Biochemist: The target is a tetratricopeptide repeat-containing protein from Bacillota, possibly just one domain of it.

Target sequence: MFFFKKKNQPTETVASITKTEVVGPDLRIRVEQLKNELEVANGDLRLQILNELGSKSFVLQETDAAIQYYEMSIQENRTLGKAYTDLLKLYNIKRKEAVNSKNDEQLQQYLSKIDDLMKLSKDVIRGLD

Starting minibinder sequence: GKEEAEKLAEKYAELAKYYMKKGKESLSYFLAAASEFLGMAAETEDPETRKELVDLAEEIVRHFRRRAQ

Backbone model:
């Protein structure tokens, strides 16, 4: 099950310092906290927050929000990492939805976005720019 | 063809999980991206598009092996 995460993966929550580990803040509450942190974040921290927002929005099945955050991340750091891979999955979800609903406009939109990701991977792999 | 691309997609997805558990996150993301493109190739009816997707996935994996050295 590709979208199922192992729930009991030790997310660390370890031991003696686990008092900062609050199991159970609503995922939506965490997303709102991250949005506030994003407003003032720069550099690597900003990329980390964007990727977390993308990932958590993906888990919440808020596909459009997840896409937006991952697109921002890729625009600021053009690499083949988590944001790239998850964004490709999200574009494929949108493409398949468009095929199933016969939405030609959405289909063309997301085929173009997938093509952009293919070009990015070629640029990164080949080191041309 | 389609069946081969599907098998390779599954293989690379499993390898991506393996390398993620080993803490090799960069290598894992290369394999996951290749797996996604192979999955698209398995779904594509156009032979030229399928070949392009397979070729890109192979190029990604080739660079993964170079970086692993």
């Amino acid at each position: 099950m590709f979208f199922f995460k192992k729930k009991n993966q030790p997310t660390e929550t370890v031991a003696s310092i686990t008092k900062t580990e609050v199991v159970g803040p609503d995922l939506r509450i965490r997303v709102e906290q991250l949005k506030n942190e994003l407003e003032v974040a720069n550099g690597d921290l900003r990329l980390q927050i964007l990727n977390e927002l993308g990932s958590k929005s993906f888990v919440l099945q808020e596909t459009d929000a997840a896409i937006q955050y991952y697109e921002m991340s890729i625009q600021e750091n053009r690499t083949l990492g988590k944001a790239y891979t998850d964004l490709l999955k999200l574009y494929n979800i949108k493409r398949k939805e468009a095929v199933n609903s016969k939405n030609d406009e959405q289909l063309q939109q997301y085929l173009s976005k997938i093509d952009d990701l293919m070009k990015l991977s070629k640029d990164v792999i080949r080191g041309l720019d | 063809g389609k069946e081969e691309a599907e098998k390779l997609a599954e293989k690379y997805a499993e390898l991506a999980k393996y390398y993620m558990k080993k803490g090799k996150e960069s290598l894992s993301y290369f394999l996951a991206a290749a797996s996604e493109f192979l999955g698209m190739a398995a779904e594509t009816e156009d032979p030229e598009t399928r070949k392009e997707l397979v070729d890109l996935a192979e190029e990604i994996v080739r660079h993964f092996r170079r970086r692993a050295q």

Where does the binder sit?

Structural biologist: On a mostly helical site, where target residues L80, Y84, L88, I114, M118 and I125 form a hydrophobic surface with charged residues around it. The binder covers it with helices 2 and 3. Every structure and binding effect here is inferred by computation, not observed.

Biochemist: The starting sequence is our first working design. What do A33V and F37H, both in helix 2, do to it?

Structural biologist: The pair is predicted to be harmless, with no gain, so it is not kept. V33 rests on the target's Y84 as alanine does. F37 touches target Y84, L88 and M118, whereas histidine reaches only L88. New contacts elsewhere, such as binder F30 against target L128, may compensate.

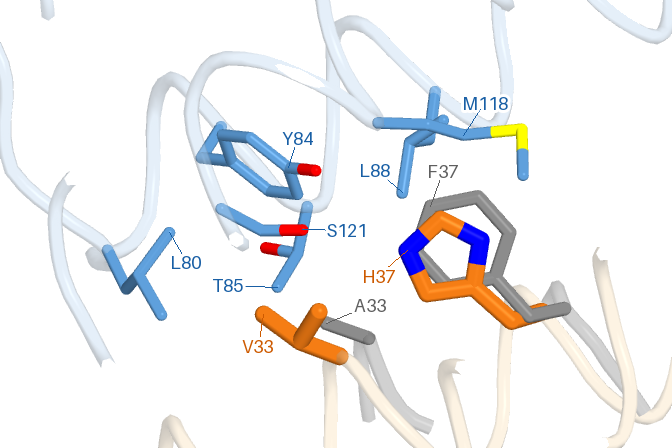
A33V and F37H near target Y84, L88 and M118, with old side chains gray, new ones orange and target residues blue. Each close-up shows one of several predicted models, with close polar atoms joined by dashes; a bond that most other predictions lack is treated as absent in the text.

Biochemist: What about F37V with L56M in helix 3?

Structural biologist: Predicted affinity is far lower. F37 and L56 normally share the target's M118, but this variant cannot be placed reliably, so its contacts are unknown. Valine is short and favors helices poorly, though either mutation could be responsible.

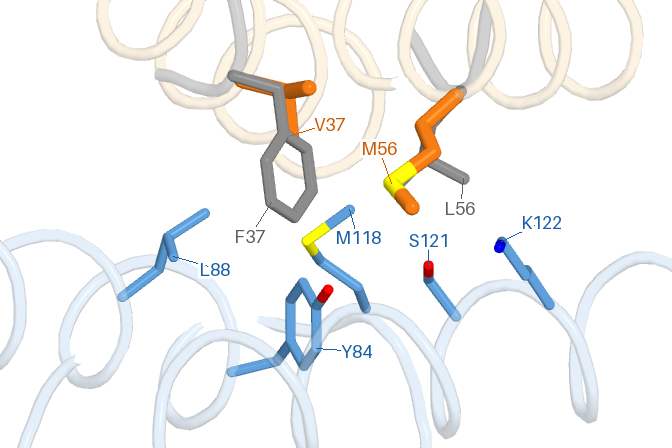
F37V and L56M, laid onto the earlier design's pose, near target Y84, L88, M118 and K122.

Biochemist: And E43A, further along helix 2?

Structural biologist: It is predicted to be harmful. Glutamate forms salt bridges with the target's R95 and K96. Alanine, short and uncharged, makes no lasting contact, which probably explains the cost.

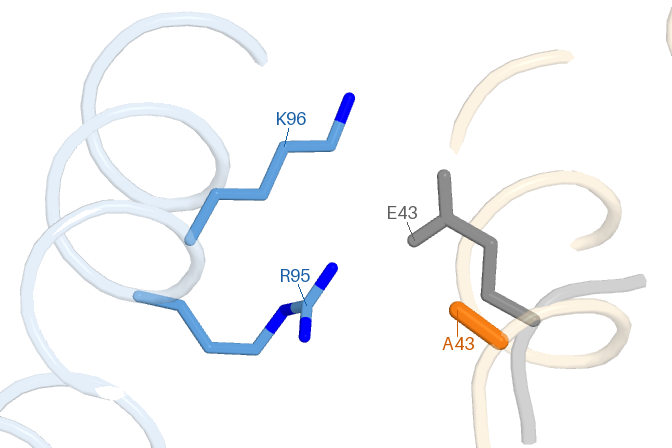
E43A beside target R95 and K96.

Biochemist: How does Y29D, early in helix 2, fare?

Structural biologist: Predicted affinity is lower. Like tyrosine, aspartate lies against target G81 and K82 and hydrogen-bonds through its backbone to T85. It even adds a bond to the K82 backbone, but that may not repay burying a charge and losing the broad ring.

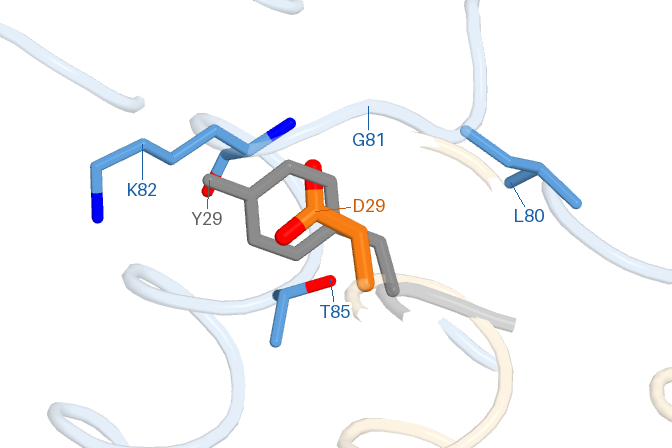
Y29D near target G81, K82 and T85.

Biochemist: What comes of A33R?

Structural biologist: It is predicted to be very harmful. Alanine fits against the target's Y84, and with arginine no dependable binding arrangement emerges. There is probably too little room for a long, charged side chain.

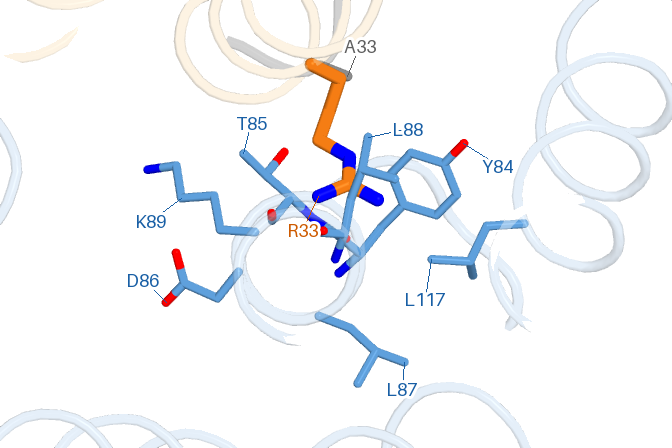
A33R, laid onto the earlier design's pose, among target Y84, T85 and L88.

Biochemist: Back at position 29, what does Y29N do?

Structural biologist: Predicted affinity drops sharply. Asparagine retains the contacts with target G81 and T85 but loses K82, and binder E59 comes off target I125. Aspartate holds on to K82, which may be why it costs less.

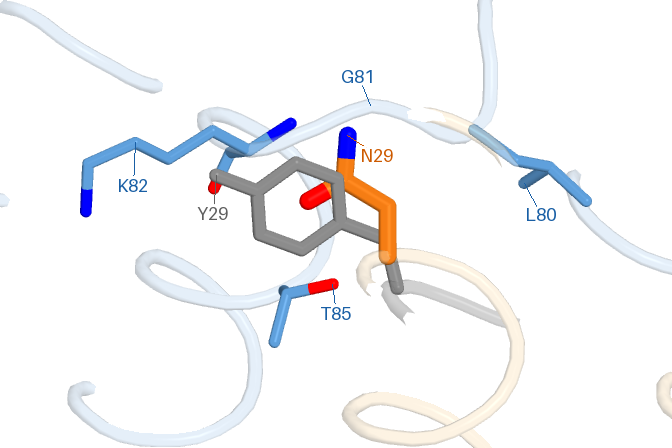
Y29N beside target G81, K82 and T85.

Biochemist: The next round pairs E52L and L56F in helix 3. What happens?

Structural biologist: Together they are predicted to be harmful. E52 lies on the target's M118 and forms a salt bridge with K122, while leucine only grazes M118. F56 retains L56's contacts with both, but binder E59 loses target I125. The bulkier ring may shift the helix, though this round cannot separate the mutations.

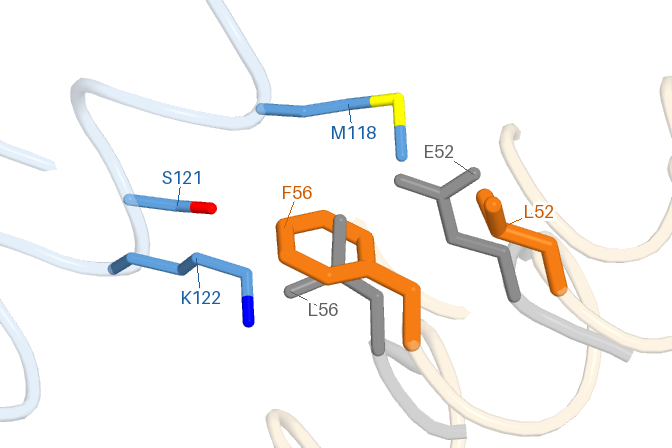
E52L and L56F near target M118, S121 and K122.

Biochemist: What about E43Q?

Structural biologist: Predicted affinity is lower. The salt bridges to target R95 and K96 give way to a hydrogen bond with R95. Glutamine is about the size of glutamate, so charge seems to be what matters in this design.

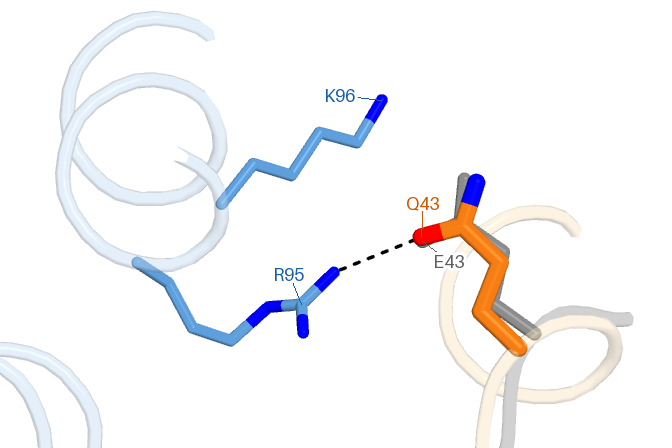
E43Q with target R95 and K96.

Biochemist: And E52N alone?

Structural biologist: That is predicted to be harmless, and the working design stays as it is. Asparagine gives up the contacts with target M118 and K122, so they appear dispensable. This casts suspicion on L56F in the earlier pair, without proving it responsible.

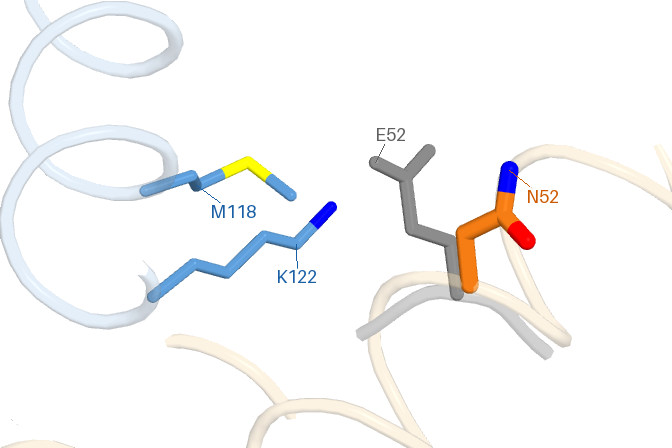
E52N near target M118 and K122.

Biochemist: What does T49R in helix 3 do?

Structural biologist: Predicted affinity is far higher, and this becomes the working design. Threonine has no persistent contact with the target, whereas arginine reaches its D115 and forms a salt bridge. That new charge pair likely explains the gain, which comes despite binder E36 losing its hydrogen bond to target N92.

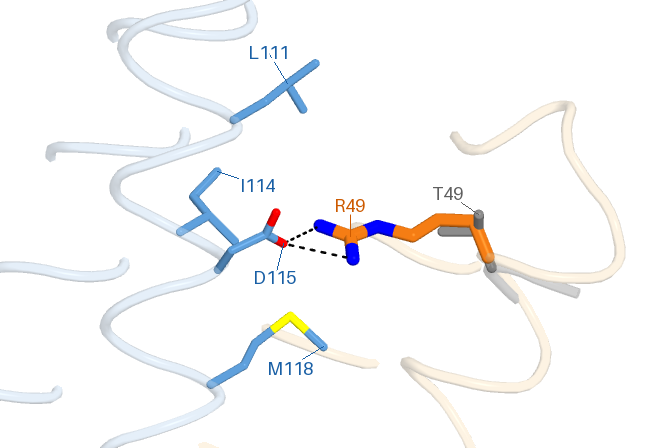
T49R near target L111, I114, D115 and M118.

Biochemist: With R49 in place, how do E36D in helix 2 and L56T fare?

Structural biologist: They are predicted to be helpful, and both are carried forward. Aspartate preserves glutamate's packing against target L88 and K89 and adds a salt bridge to K89. Threonine stays on target M118 but leaves K122, while binder I60 gains target S121. Shorter side chains may let the helices settle differently, but neither mutation can take the credit alone.

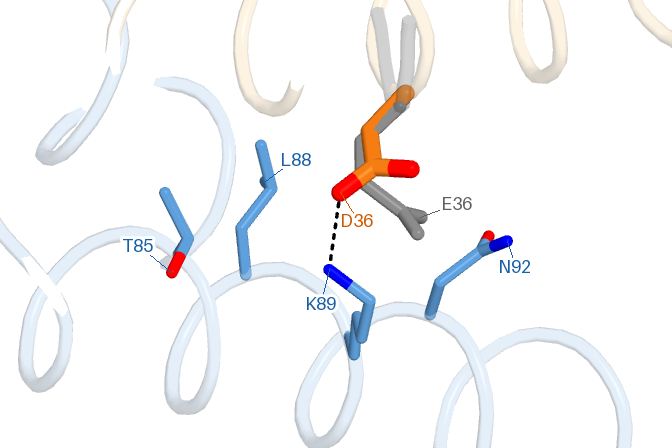
E36D among target T85, L88, K89 and N92.

Biochemist: What about Y29F with T56I?

Structural biologist: This pair is predicted to be very harmful. Phenylalanine keeps tyrosine's contacts with target G81, K82 and T85 and adds L80. Isoleucine extends beyond target M118 to S121 and K122. However, binder E59 and I60 lose target I125 and S121, respectively. The contacts do not readily explain so large a drop; the missing hydroxyl or the extra bulk at 56 could contribute.

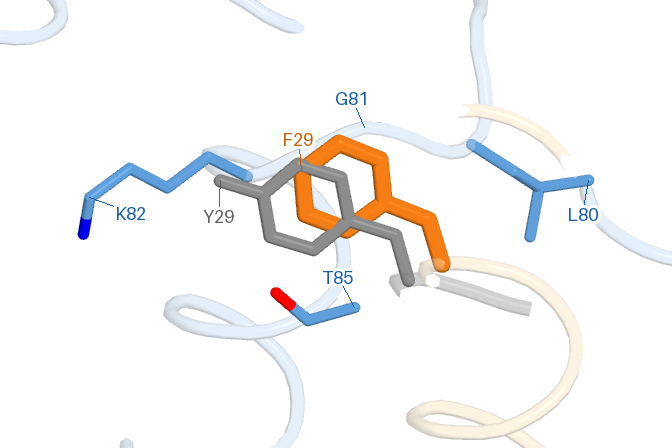
Y29F beside target L80, G81, K82 and T85.

Biochemist: How does E43Q behave in the current working design?

Structural biologist: Here predicted affinity is essentially unchanged, and E43 stays. The salt bridges to target R95 and K96 disappear, with glutamine only brushing those residues. Perhaps the mutations adopted since the earlier attempt make the interface less dependent on this charge.

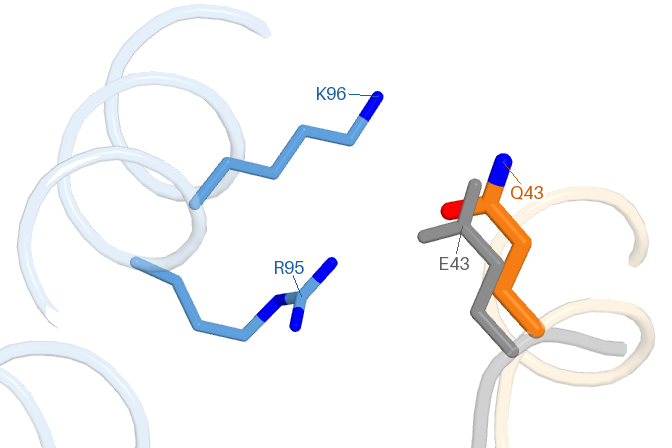
E43Q near target R95 and K96.

Biochemist: And M40T in helix 2?

Structural biologist: It is predicted to be harmless, but is not adopted. Methionine spans target L88, N92 and I114. Threonine touches only N92, but also hydrogen-bonds to it, which may offset the lost hydrophobic contact. Binder F37 and R49 also pick up target L117 and L111, respectively.

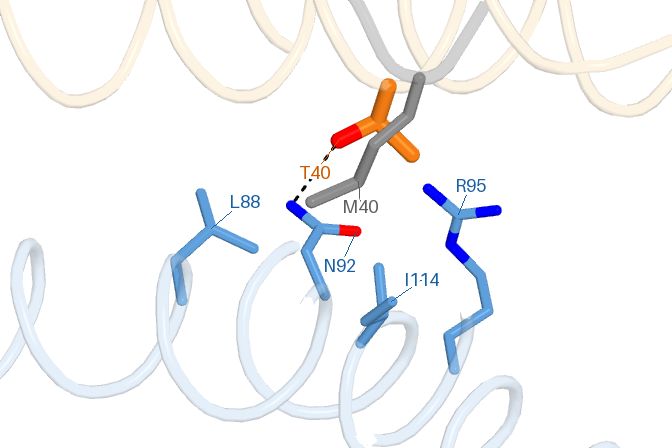
M40T among target L88, N92, R95 and I114.

Biochemist: What happens with D36L?

Structural biologist: Predicted affinity is higher, so L36 joins the working design. The salt bridge to target K89 goes, but leucine still lies against L88 and K89 and now reaches T85. This spot seems to reward nonpolar packing, plausibly against L88 and the hydrocarbon stem of the lysine, more than charge pairing.

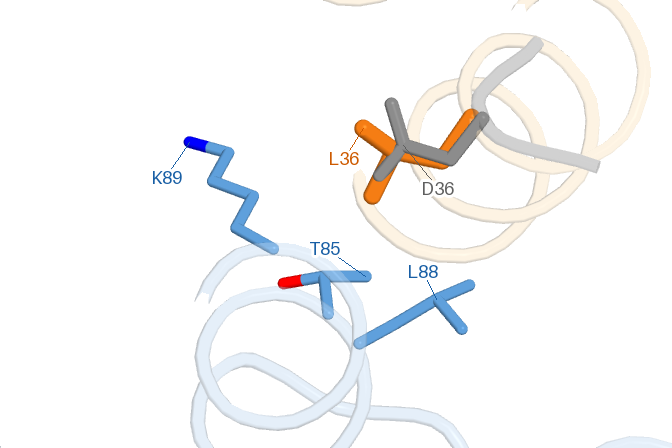
D36L with target T85, L88 and K89.

Biochemist: How about E52D?

Structural biologist: Predicted affinity barely moves, and E52 remains. In the working design, glutamate sits near the like-charged target D115. Aspartate avoids that neighbor and just skims M118, so any repulsion relieved appears minor.

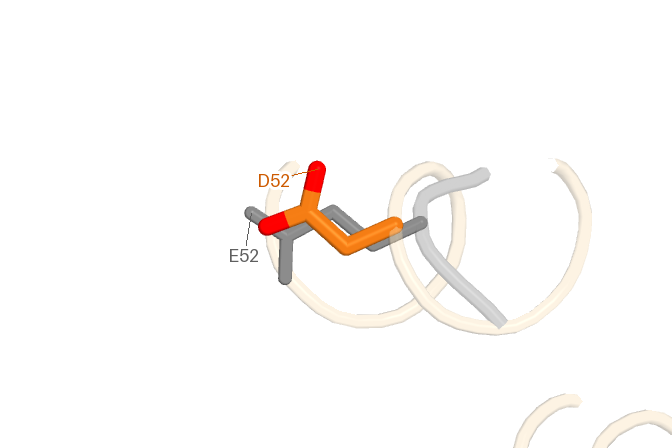
E52D, with no target residue close enough to be drawn.

Biochemist: What does H63E, late in helix 3, do?

Structural biologist: The mutation is predicted to be harmless and is not retained. Histidine touches target I125 and L128, while glutamate keeps only I125. A new salt bridge between binder E59 and target K122 may balance the loss.

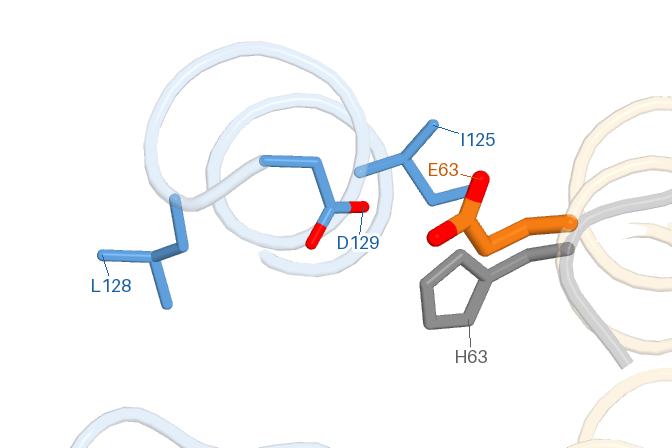
H63E near target I125, L128 and D129.

Biochemist: And F37L together with H63E?

Structural biologist: Predicted affinity is about the same, so the working design stands. Leucine loses the ring's contact with target Y84 but holds L88 and M118, apparently enough hydrophobic cover. E63 again keeps target I125 without L128, and it approaches the like-charged D129 at no evident net cost.

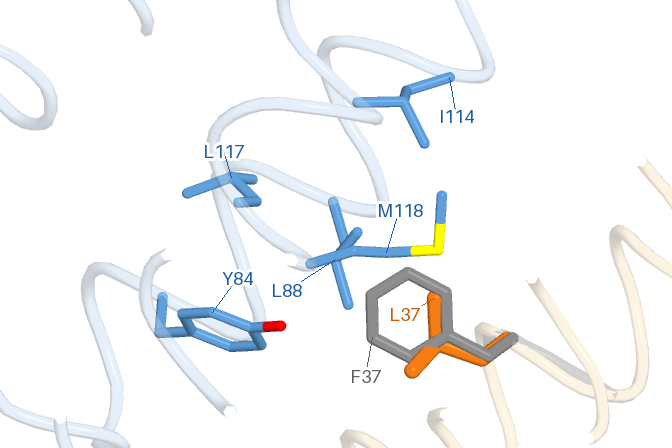
F37L among target Y84, L88, L117 and M118.

Biochemist: Which design comes out best overall?

Structural biologist: The one carrying E36L, T49R and L56T relative to the start. Its predicted affinity is far higher than the starting design's, and its interface is modelled with confidence.

Its sequence is: GKEEAEKLAEKYAELAKYYMKKGKESLSYFLAAASLFLGMAAETEDPERRKELVDTAEEIVRHFRRRAQ

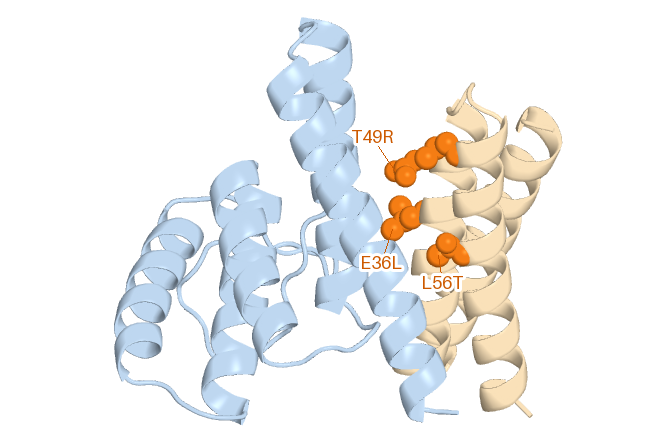
The whole final complex, with the target pale blue, the binder pale orange and side chains that differ from the start as orange spheres.

Biochemist: So what does this target want from a binder?

Structural biologist: The predictions favor a hydrophobic center with well-placed charges around it. The clearest gain comes from arginine at binder position 49, facing target D115. On helix 2, they favor tyrosine at 29 against target G81, K82 and T85, a small residue at 33 against Y84, and leucine at 36 over L88 and K89. Phenylalanine suits 37, although histidine and leucine are tolerated in the pairs tried. Glutamate at 43, facing target R95 and K96, is the safer choice, even if its value depends on the rest of the design.

On helix 3, binder L53 and T56 cover target M118, and binder I60 and H63 cover target I125. Positions 40, 52 and 63 accept the single mutations tried. The predictions argue against arginine at 33 and aspartate or asparagine at 29. They also suggest caution with phenylalanine at 29, valine at 37, and methionine, phenylalanine or isoleucine at 56, though each of those appears only alongside another mutation.